The surface that this antibody Fv covers on its target, a bacterial translation elongation factor-like protein, is built from several β-strands and their connecting loops. One loop presents an aspartate, a histidine and an isoleucine in a row, and beside it lies a partly hydrophobic patch of strand bordered by charged side chains.

The target sequence is: MAETKVGTIKHYYDHIGVGVLEVSKTVKVGDKIHLKGKVTDFTQEVSSMQSEHKDIDSAKAKEIVGLKTDQQVEEKDEVFKVG

The starting design is: VH: QVQLVQSGAEVKKPGASVKVSCKASGYTSTKYVIHWVRQAPGQGLEWMGRIGFNDGNTKYAPRLQDRVTMTRDTSTSTVYMELSSLRSEDTAVYYCARFNMFEPNGMDVWGQGTTVTVSS VL: DVVMTQSPLSLPVTLGQPASISCKSSQSLLDGVGNSLLNWFQQRPGQSPRRLIYKASNRSSGVPDRFSGSGSGTDFTLKISRVEAEDVGVYYCMQSLQTPLTFGQGTRLEIK

Predicted starting complex, target first:
């Protein structure tokens, strides 16, 4: 399965389950993503993202967005779109 | 209007369990994470854990994780906190408070508190 | 765990005079994007806590401008420019950088 890097995790807020994603390629709600890092390795669907206090359906290159994650992630974890 | 309404006061014996409810109204509950905080008489505030309303994911304070369980019912916009194996030191006012799912600073709305008394 | 230390624990103040409360954390509260995740709460007698300040210095909606927060990293201050009778209560700082979320011991503000 081909994977394309779409961003990097800059921070994780474990008390709300949200990673700060620095986006390098477009990612949309509904996409399947693979989060990978030193101890992180899981896939999820993008269920919710937010930018500037508003829900968004799509995040584009150079944006920094909030990404709801299904599991804990860490700074510098990489995020890949699957398919 | 935005509010969190909790269930009424409880009196329990040591070894029992208590289940406190927290019902959200006046806002879209699926965009929030509910936290539980307790306050023993004359004491400060102790964080107990949190539950994501939309996915049910939980995280508990390590000192309580063997005894606390949080659940939610999306159809009634209600979360529940259950504390088992109660001891006298669990006597406290129990509060729920919300965080917006994408705001790392929260607890802008608190429930009214539920007094739980554990006495032999 | 992040330890939050408040001082003073008891703060008698004359009406109309300023009050200042210190909160220190055992580690930096800066997140990876530059916010200080420090909150202040007021608990009036018999009431639930009420948020006053978030992100160290931002007033919550409906909070009078006589309340202000300052500080970054590990050292934070809540100030009341002119204390009013309704300000009686206990004030708590809380860090929300990481779980478990932790509160200071509380500062009891009283009118003398």
């Amino acid at each position: 399965m081909a994977e394309t890097k779409v961003g990097t995790i800059k921070h994780y807020y474990d008390h709300i389950g949200v990673g700060v994603l620095e986006v390098s390629k477009t990612v949309k709600v509904g996409d399947k993503i693979h989060l990978k890092g030193k101890v992180t390795d899981f896939t999820q669907e993008v269920s919710s993202m937010q930018s500037e206090h508003k829900d968004i359906d799509s995040a584009k290159a150079k944006e920094i967005v909030g990404l709801k994650t299904d599991q804990q992630v860490e700074e510098k974890d990489e995020v890949f779109k699957v398919g | 209007q935005v509010q969190l309404v909790q269930s009424g006061a409880e009196v329990k014996k040591p070894g029992a369990s208590v289940k406190v409810s927290c019902k959200a109204s006046g806002y879209t509950s699926t965009k929030y994470v509910i936290h539980w905080v307790r306050q023993a008489p004359g004491q400060g505030l102790e964080w107990m854990g949190r539950i994501g309303f939309n996915d049910g994911n939980t995280k508990y304070a390590p000192r309580l994780q063997d005894r606390v369980t949080m659940t939610r019912d999306t159809s009634t916009s209600t979360v529940y906190m259950e504390l088992s194996s109660l001891r006298s030191e669990d006597t406290a006012v129990y509060y729920c408070a919300r965080f917006n799912m994408f705001e790392p600073n929260g607890m802008d709305v608190w429930g009214q508190g539920t007094t739980v008394t554990v006495s032999s | 765990d992040v330890v939050m230390t408040q001082s003073p624990l008891s703060l008698p103040v004359t009406l109309g005079q300023p009050a200042s409360i210190s909160c220190k954390s055992s580690q930096s509260l800066l997140d990876g994007v530059g916010n200080s995740l420090l909150n202040w709460f007021q608990q009036r007698p018999g009431q639930s806590p009420r948020r006053l300040i978030y992100k160290a210095s931002n007033r919550s909606s409906g909070v009078p401008d006589r309340f202000s927060g300052s500080g970054s990293g590990t050292d934070f201050t809540l100030k009341i420019s002119r204390v009013e009778a309704e300000d009686v209560g206990v004030y708590y700082c809380m860090q929300s950088l990481q779980t478990p979320l932790t509160f200071g011991q509380g500062t009891r503000l009283e009118i003398k």

Numbering runs sequentially along each chain. Binder residues are labelled VH or VL, and residues with neither label belong to the target. All structures and binding outcomes described here are computational predictions, not measurements.

In the starting design, both chains gather around the target loop from Asp14 to Ile16. CDR-H3 extends across the neighbouring strands, CDR-L1 meets His11 and Tyr13, and salt bridges join VH Lys31 to Asp55, VH Asp55 to Lys68 and VH Lys59 to Asp14. Each mutant is made from the best design so far.

The first mutant, VL p.Val33Leu, lengthens a CDR-L1 valine that only grazes Tyr13 and Val20. Compared with the starting design, it shows essentially no change in predicted affinity. The leucine rests against Val20, but this small contact appears to add little, and the valine stays.

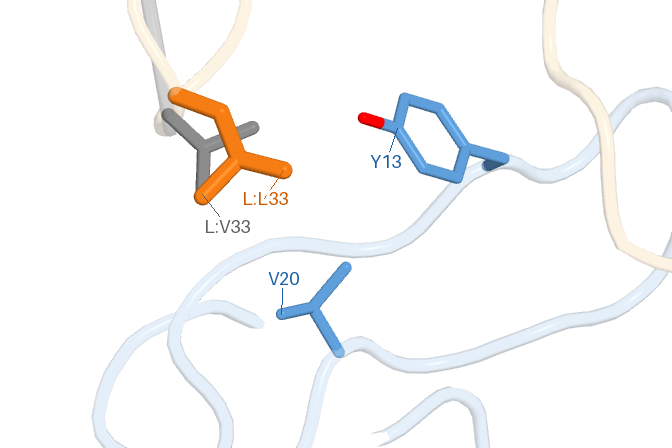
VL p.Val33Leu, with the old side chain in gray, the new one in orange and target residues Tyr13 and Val20 in blue. Throughout, dashed lines are the polar contacts of just the one model drawn; the text follows the consensus of the predictions, so the two can differ.

VL p.Asp31Thr replaces a CDR-L1 aspartate that lies against His11 and Tyr13 and hydrogen bonds to the latter. The change yields a looser predicted binder. No reliable pose emerges, so one can only infer that a short, branched, neutral side chain is a poor substitute for the carboxylate.

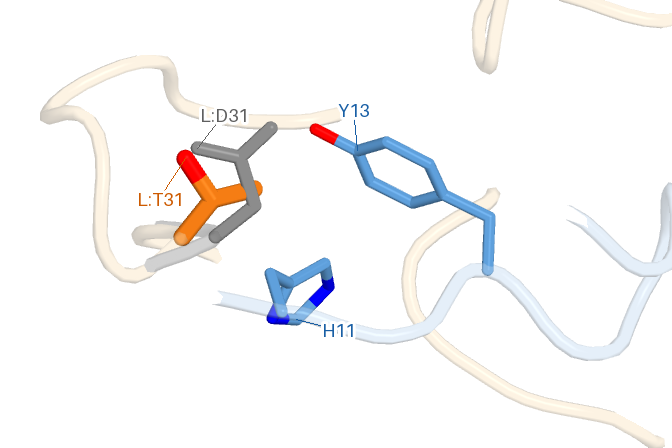
VL p.Asp31Thr beside target residues His11 and Tyr13.

In CDR-H3, VH p.Glu103Phe exchanges a glutamate hydrogen bonded to His53 for an aromatic ring. The computed outcome for binding is a decline. The mutant cannot be placed with confidence, but a phenyl ring cannot make the glutamate's hydrogen bond, which may account for the loss.

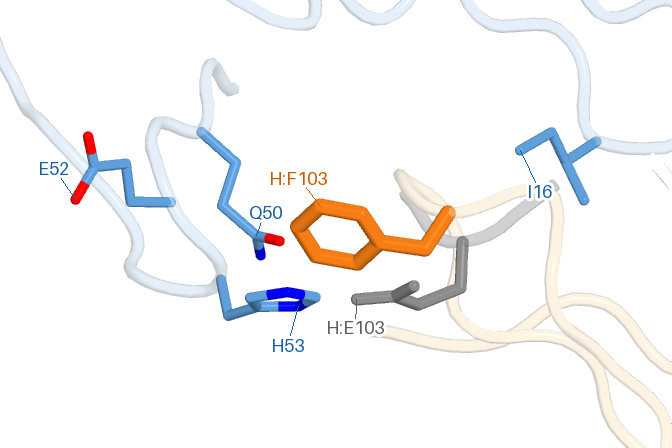
VH p.Glu103Phe with target residues Ile16, Gln50, Glu52 and His53.

VH p.Met101Gln alters a CDR-H3 methionine that rests on Lys68. The modelled complex binds far more tightly than the best design so far, and the change is carried forward. The glutamine keeps the Lys68 contact and adds a hydrogen bond to the backbone of Ile16, while VH Pro104 gains packing against Ile16 and VH Lys31 against the target's Asp55. An amide on a side chain of similar length probably anchors CDR-H3 to the target loop in a way methionine cannot.

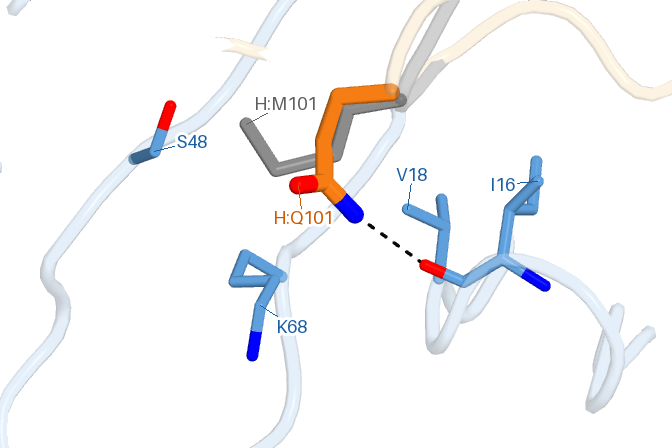
VH p.Met101Gln with target residues Ile16, Val18, Ser48 and Lys68.

VH p.Phe102Ser concerns the adjacent phenylalanine, which spans Val18, Ser48, Met49, Gln50, Gly66 and Leu67. Relative to the best design so far, the mutant shows a large loss of predicted affinity. Its pose is uncertain, but a small polar serine would presumably leave bare the strand surface that the ring covers.

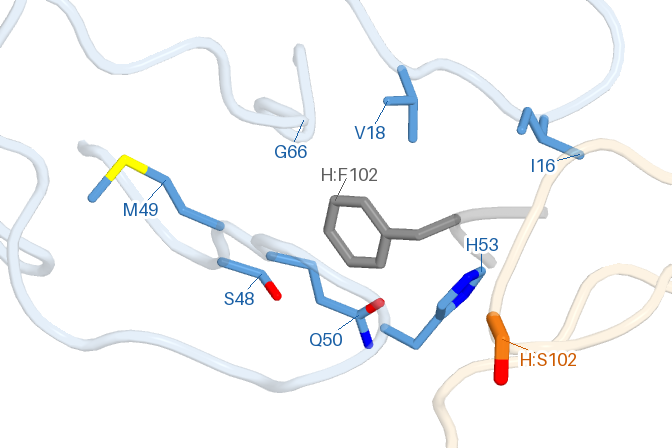
VH p.Phe102Ser laid onto the earlier design's pose, with target residues including Val18, Ser48, Met49, Gln50 and Gly66.

VL p.Val33Tyr returns to the valine at the fringe of Tyr13 and Val20. Applied to this design, it gives a binder expected to hold the target more loosely. The tyrosine reaches Val20 and Ile64, but neighbouring VL Gly32 loses its backbone hydrogen bond to His11. The ring may shift CDR-L1 where the smaller leucine does not, costing more than the extra packing returns.

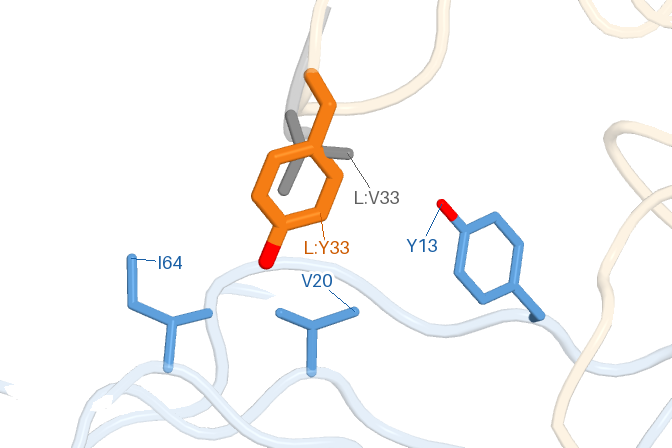
VL p.Val33Tyr with target residues Tyr13, Val20 and Ile64.

VH p.Pro104Tyr changes a CDR-H3 proline that sits against Tyr13 and Ile16 and hydrogen bonds through its backbone to His15. The result is a steep decline in predicted binding. Without a trustworthy pose the cause is uncertain, though tyrosine is much bulkier and lacks the backbone restraint by which proline may shape the loop.

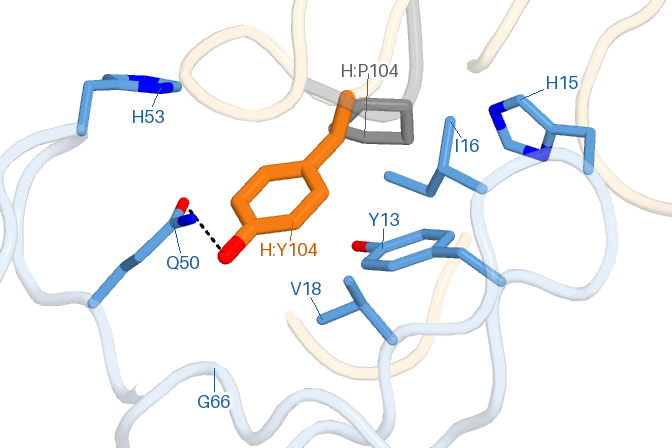
VH p.Pro104Tyr among target residues including Tyr13, His15, Ile16 and Val18.

VH p.Phe102Gln puts an amide in place of the ring covering the patch around Val18 and Met49. This complex is computed to bind far less tightly than the best design so far. No dependable pose is obtained. Glutamine is longer than serine yet also fares badly, suggesting that the patch needs a broad nonpolar face.

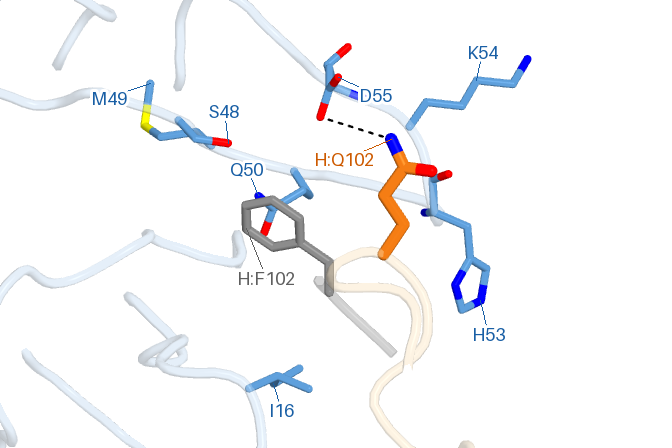
VH p.Phe102Gln with target residues including Ser48, Met49, Gln50 and His53.

In CDR-H2, VH p.Gly52Ile adds a side chain where glycine makes no lasting contact with the target. The mutant shows a gain in predicted affinity over the best design so far and takes its place. The isoleucine lies against Lys68, probably filling vacant space along the hydrocarbon stem of a lysine already engaged by VH Asp55 and VH Gln101.

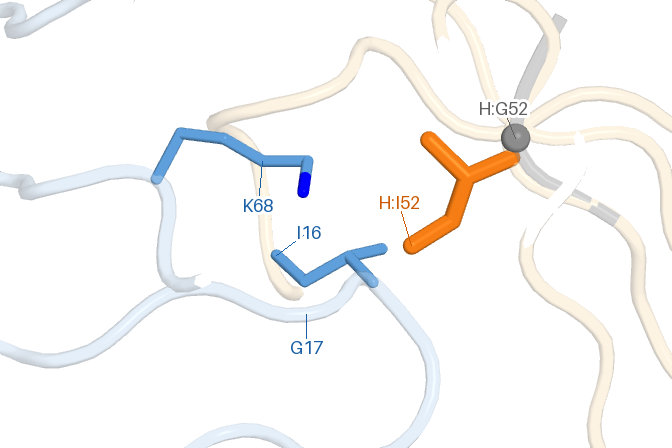
VH p.Gly52Ile with target residues Ile16, Gly17 and Lys68.

VL p.Asp31Asn keeps the shape of the aspartate that contacts His11 and Tyr13 but removes its charge. It yields a much looser binder in the prediction. The asparagine still touches His11 and hydrogen bonds to Tyr13, but its packing on Tyr13 disappears, as does the bond from VL Gly32 to His11. New contacts of VH Phe102 with Lys68 and VL Leu97 with His11 do not compensate. Taken with the threonine mutant, this suggests that the carboxylate itself helps to position CDR-L1.

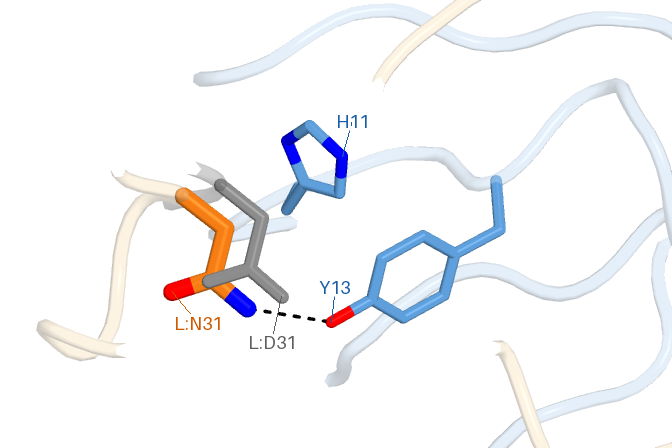
VL p.Asp31Asn beside target residues His11 and Tyr13.

With VH p.Pro104His, histidine replaces the proline that meets Tyr13, His15 and Ile16. The outcome for modelled binding is a sharp fall. The histidine retains the Tyr13 contact and the backbone bond to His15 but loses Ile16, while VH Lys59 gains a hydrogen bond to Gln72. As with tyrosine, a larger aromatic residue seems unable to reproduce proline's compact, rigid fit.

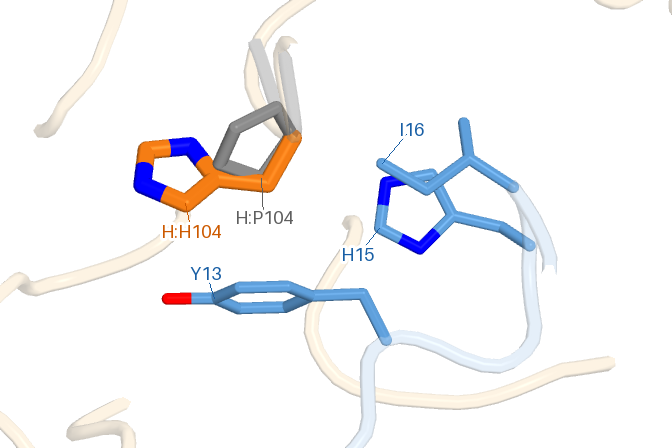
VH p.Pro104His with target residues Tyr13, His15 and Ile16.

VL p.Ser96His enlarges a CDR-L3 serine that touches His15 and bonds to it through the backbone. The complex is predicted to be far weaker than that of the best design so far. The histidine keeps both contacts and adds a hydrogen bond to His15, and VH Glu103 now packs against His53. However, VH Gln101 loses its bond to Ile16, and VH Pro104 loses its hold on both His15 and Ile16. The added bulk probably pushes CDR-H3 off the target loop.

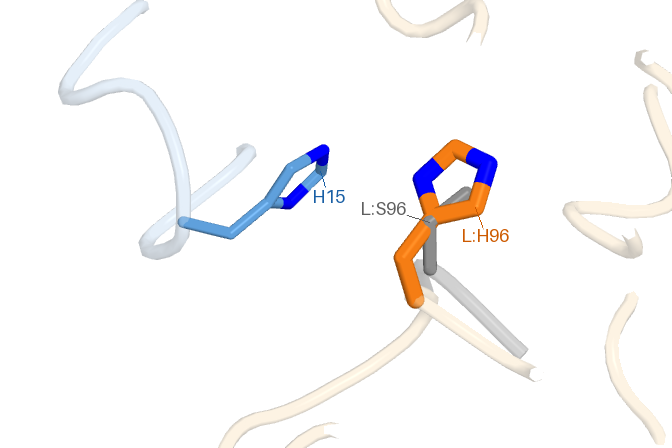
VL p.Ser96His beside target residue His15.

VH p.Asn100Lys introduces a positive charge at a CDR-H3 position that merely brushes Ile16. Against the best design so far, the mutant shows higher computed affinity, and the change is retained. The lysine likewise makes only glancing contact with Ile16, although VH Phe102 now reaches Lys68. These contacts do not clearly explain the gain, which may arise indirectly from loop conformation or electrostatics.

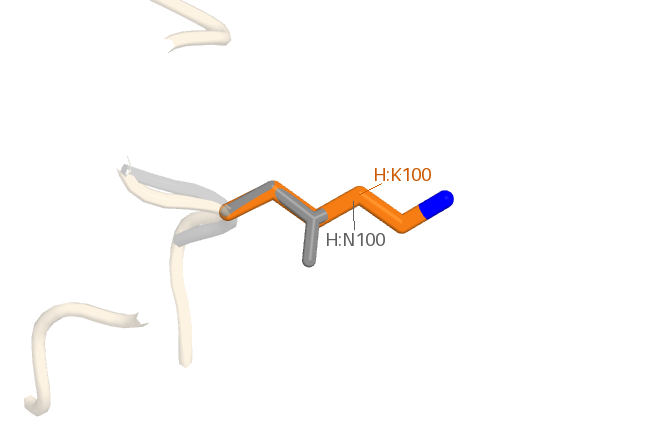
VH p.Asn100Lys, with no target residue near enough to be drawn.

VH p.Ile52Met swaps the branched isoleucine resting on Lys68 for a longer, unbranched side chain. The change yields a looser modelled binder. The methionine contacts Gly17 instead of Lys68, which suggests that the benefit at this position comes from packing against the lysine, not from hydrophobicity alone.

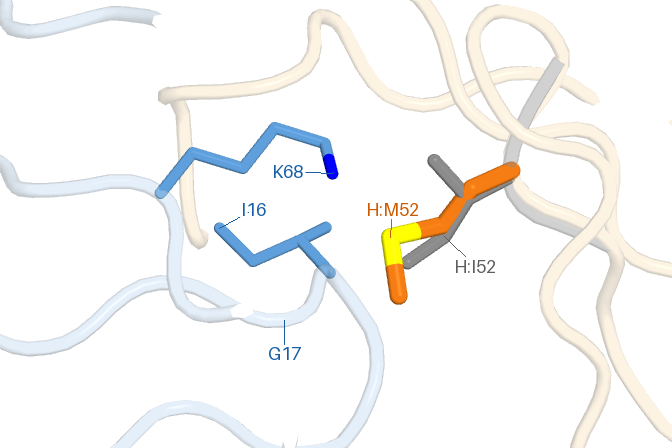
VH p.Ile52Met with target residues Ile16, Gly17 and Lys68.

VH p.Phe102Gln is made again, now alongside VH Ile52 and VH Lys100, where the ring touches Lys68 as well as its strand patch. The predicted outcome is a large decline in binding. The glutamine contacts only Gln50 and His53. VH Lys31 gains a hydrogen bond to Ser48, VL Leu97 meets His11, and VH Glu103 trades its bond to His53 for packing, while VH Pro104 leaves Ile16 and VL Gly32 loses its bond to His11. The ring thus appears both to cover the patch and to keep the wider interface aligned.

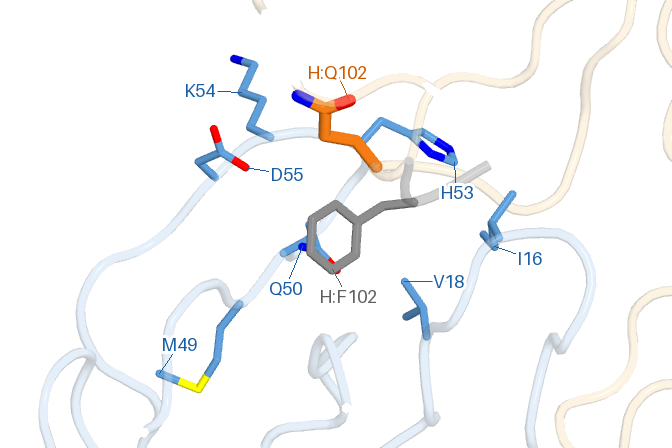
VH p.Phe102Gln with target residues including Val18, Met49, Gln50 and His53.

The best design overall carries VH p.Gly52Ile, VH p.Asn100Lys and VH p.Met101Gln, with VL unchanged. Its interface is modelled with confidence, and it is predicted to bind far better than the starting design.

Its sequence is: VH: QVQLVQSGAEVKKPGASVKVSCKASGYTSTKYVIHWVRQAPGQGLEWMGRIIFNDGNTKYAPRLQDRVTMTRDTSTSTVYMELSSLRSEDTAVYYCARFKQFEPNGMDVWGQGTTVTVSS VL: DVVMTQSPLSLPVTLGQPASISCKSSQSLLDGVGNSLLNWFQQRPGQSPRRLIYKASNRSSGVPDRFSGSGSGTDFTLKISRVEAEDVGVYYCMQSLQTPLTFGQGTRLEIK

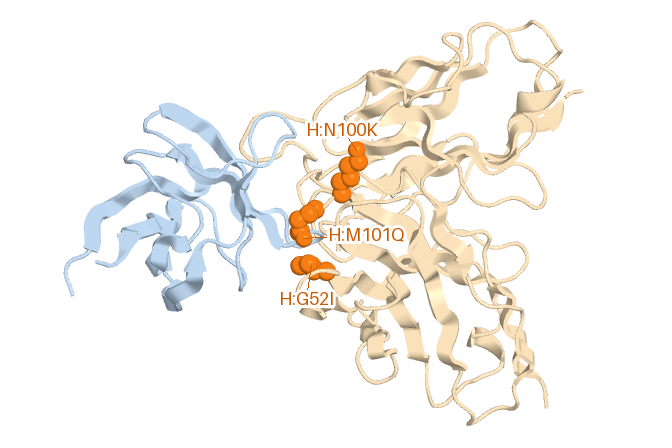
The whole final complex, with the target in pale blue, the binder in pale orange and the side chains that differ from the start as orange spheres.

Against this target, the predictions favor a binder that encloses the loop from Asp14 to Ile16 and lays a hydrophobic ring on the adjacent strands. His15 is surrounded by VH His35, VH Arg50, VH Phe99, VL Ser96, VL Thr99 and VL Leu101, though of these only the serine is varied here, and the salt bridges are likewise untested. In CDR-H3, the preferred residues are a hydrogen-bonding glutamine at VH 101, phenylalanine at VH 102, a glutamate facing His53 at VH 103 and a compact proline at VH 104, with lysine at VH 100 favored for less evident reasons. Elsewhere, the predictions favor a branched hydrophobic residue at VH 52 against Lys68, aspartate at VL 31 against His11 and Tyr13, and a small side chain at VL 96. They disfavor polar replacements at VH 102, neutral ones at VL 31, and aromatic bulk at VH 103, VH 104, VL 33 or VL 96. At the latter two positions, a new local contact comes at the cost of existing hydrogen bonds involving the backbone, a trade that lowers predicted affinity.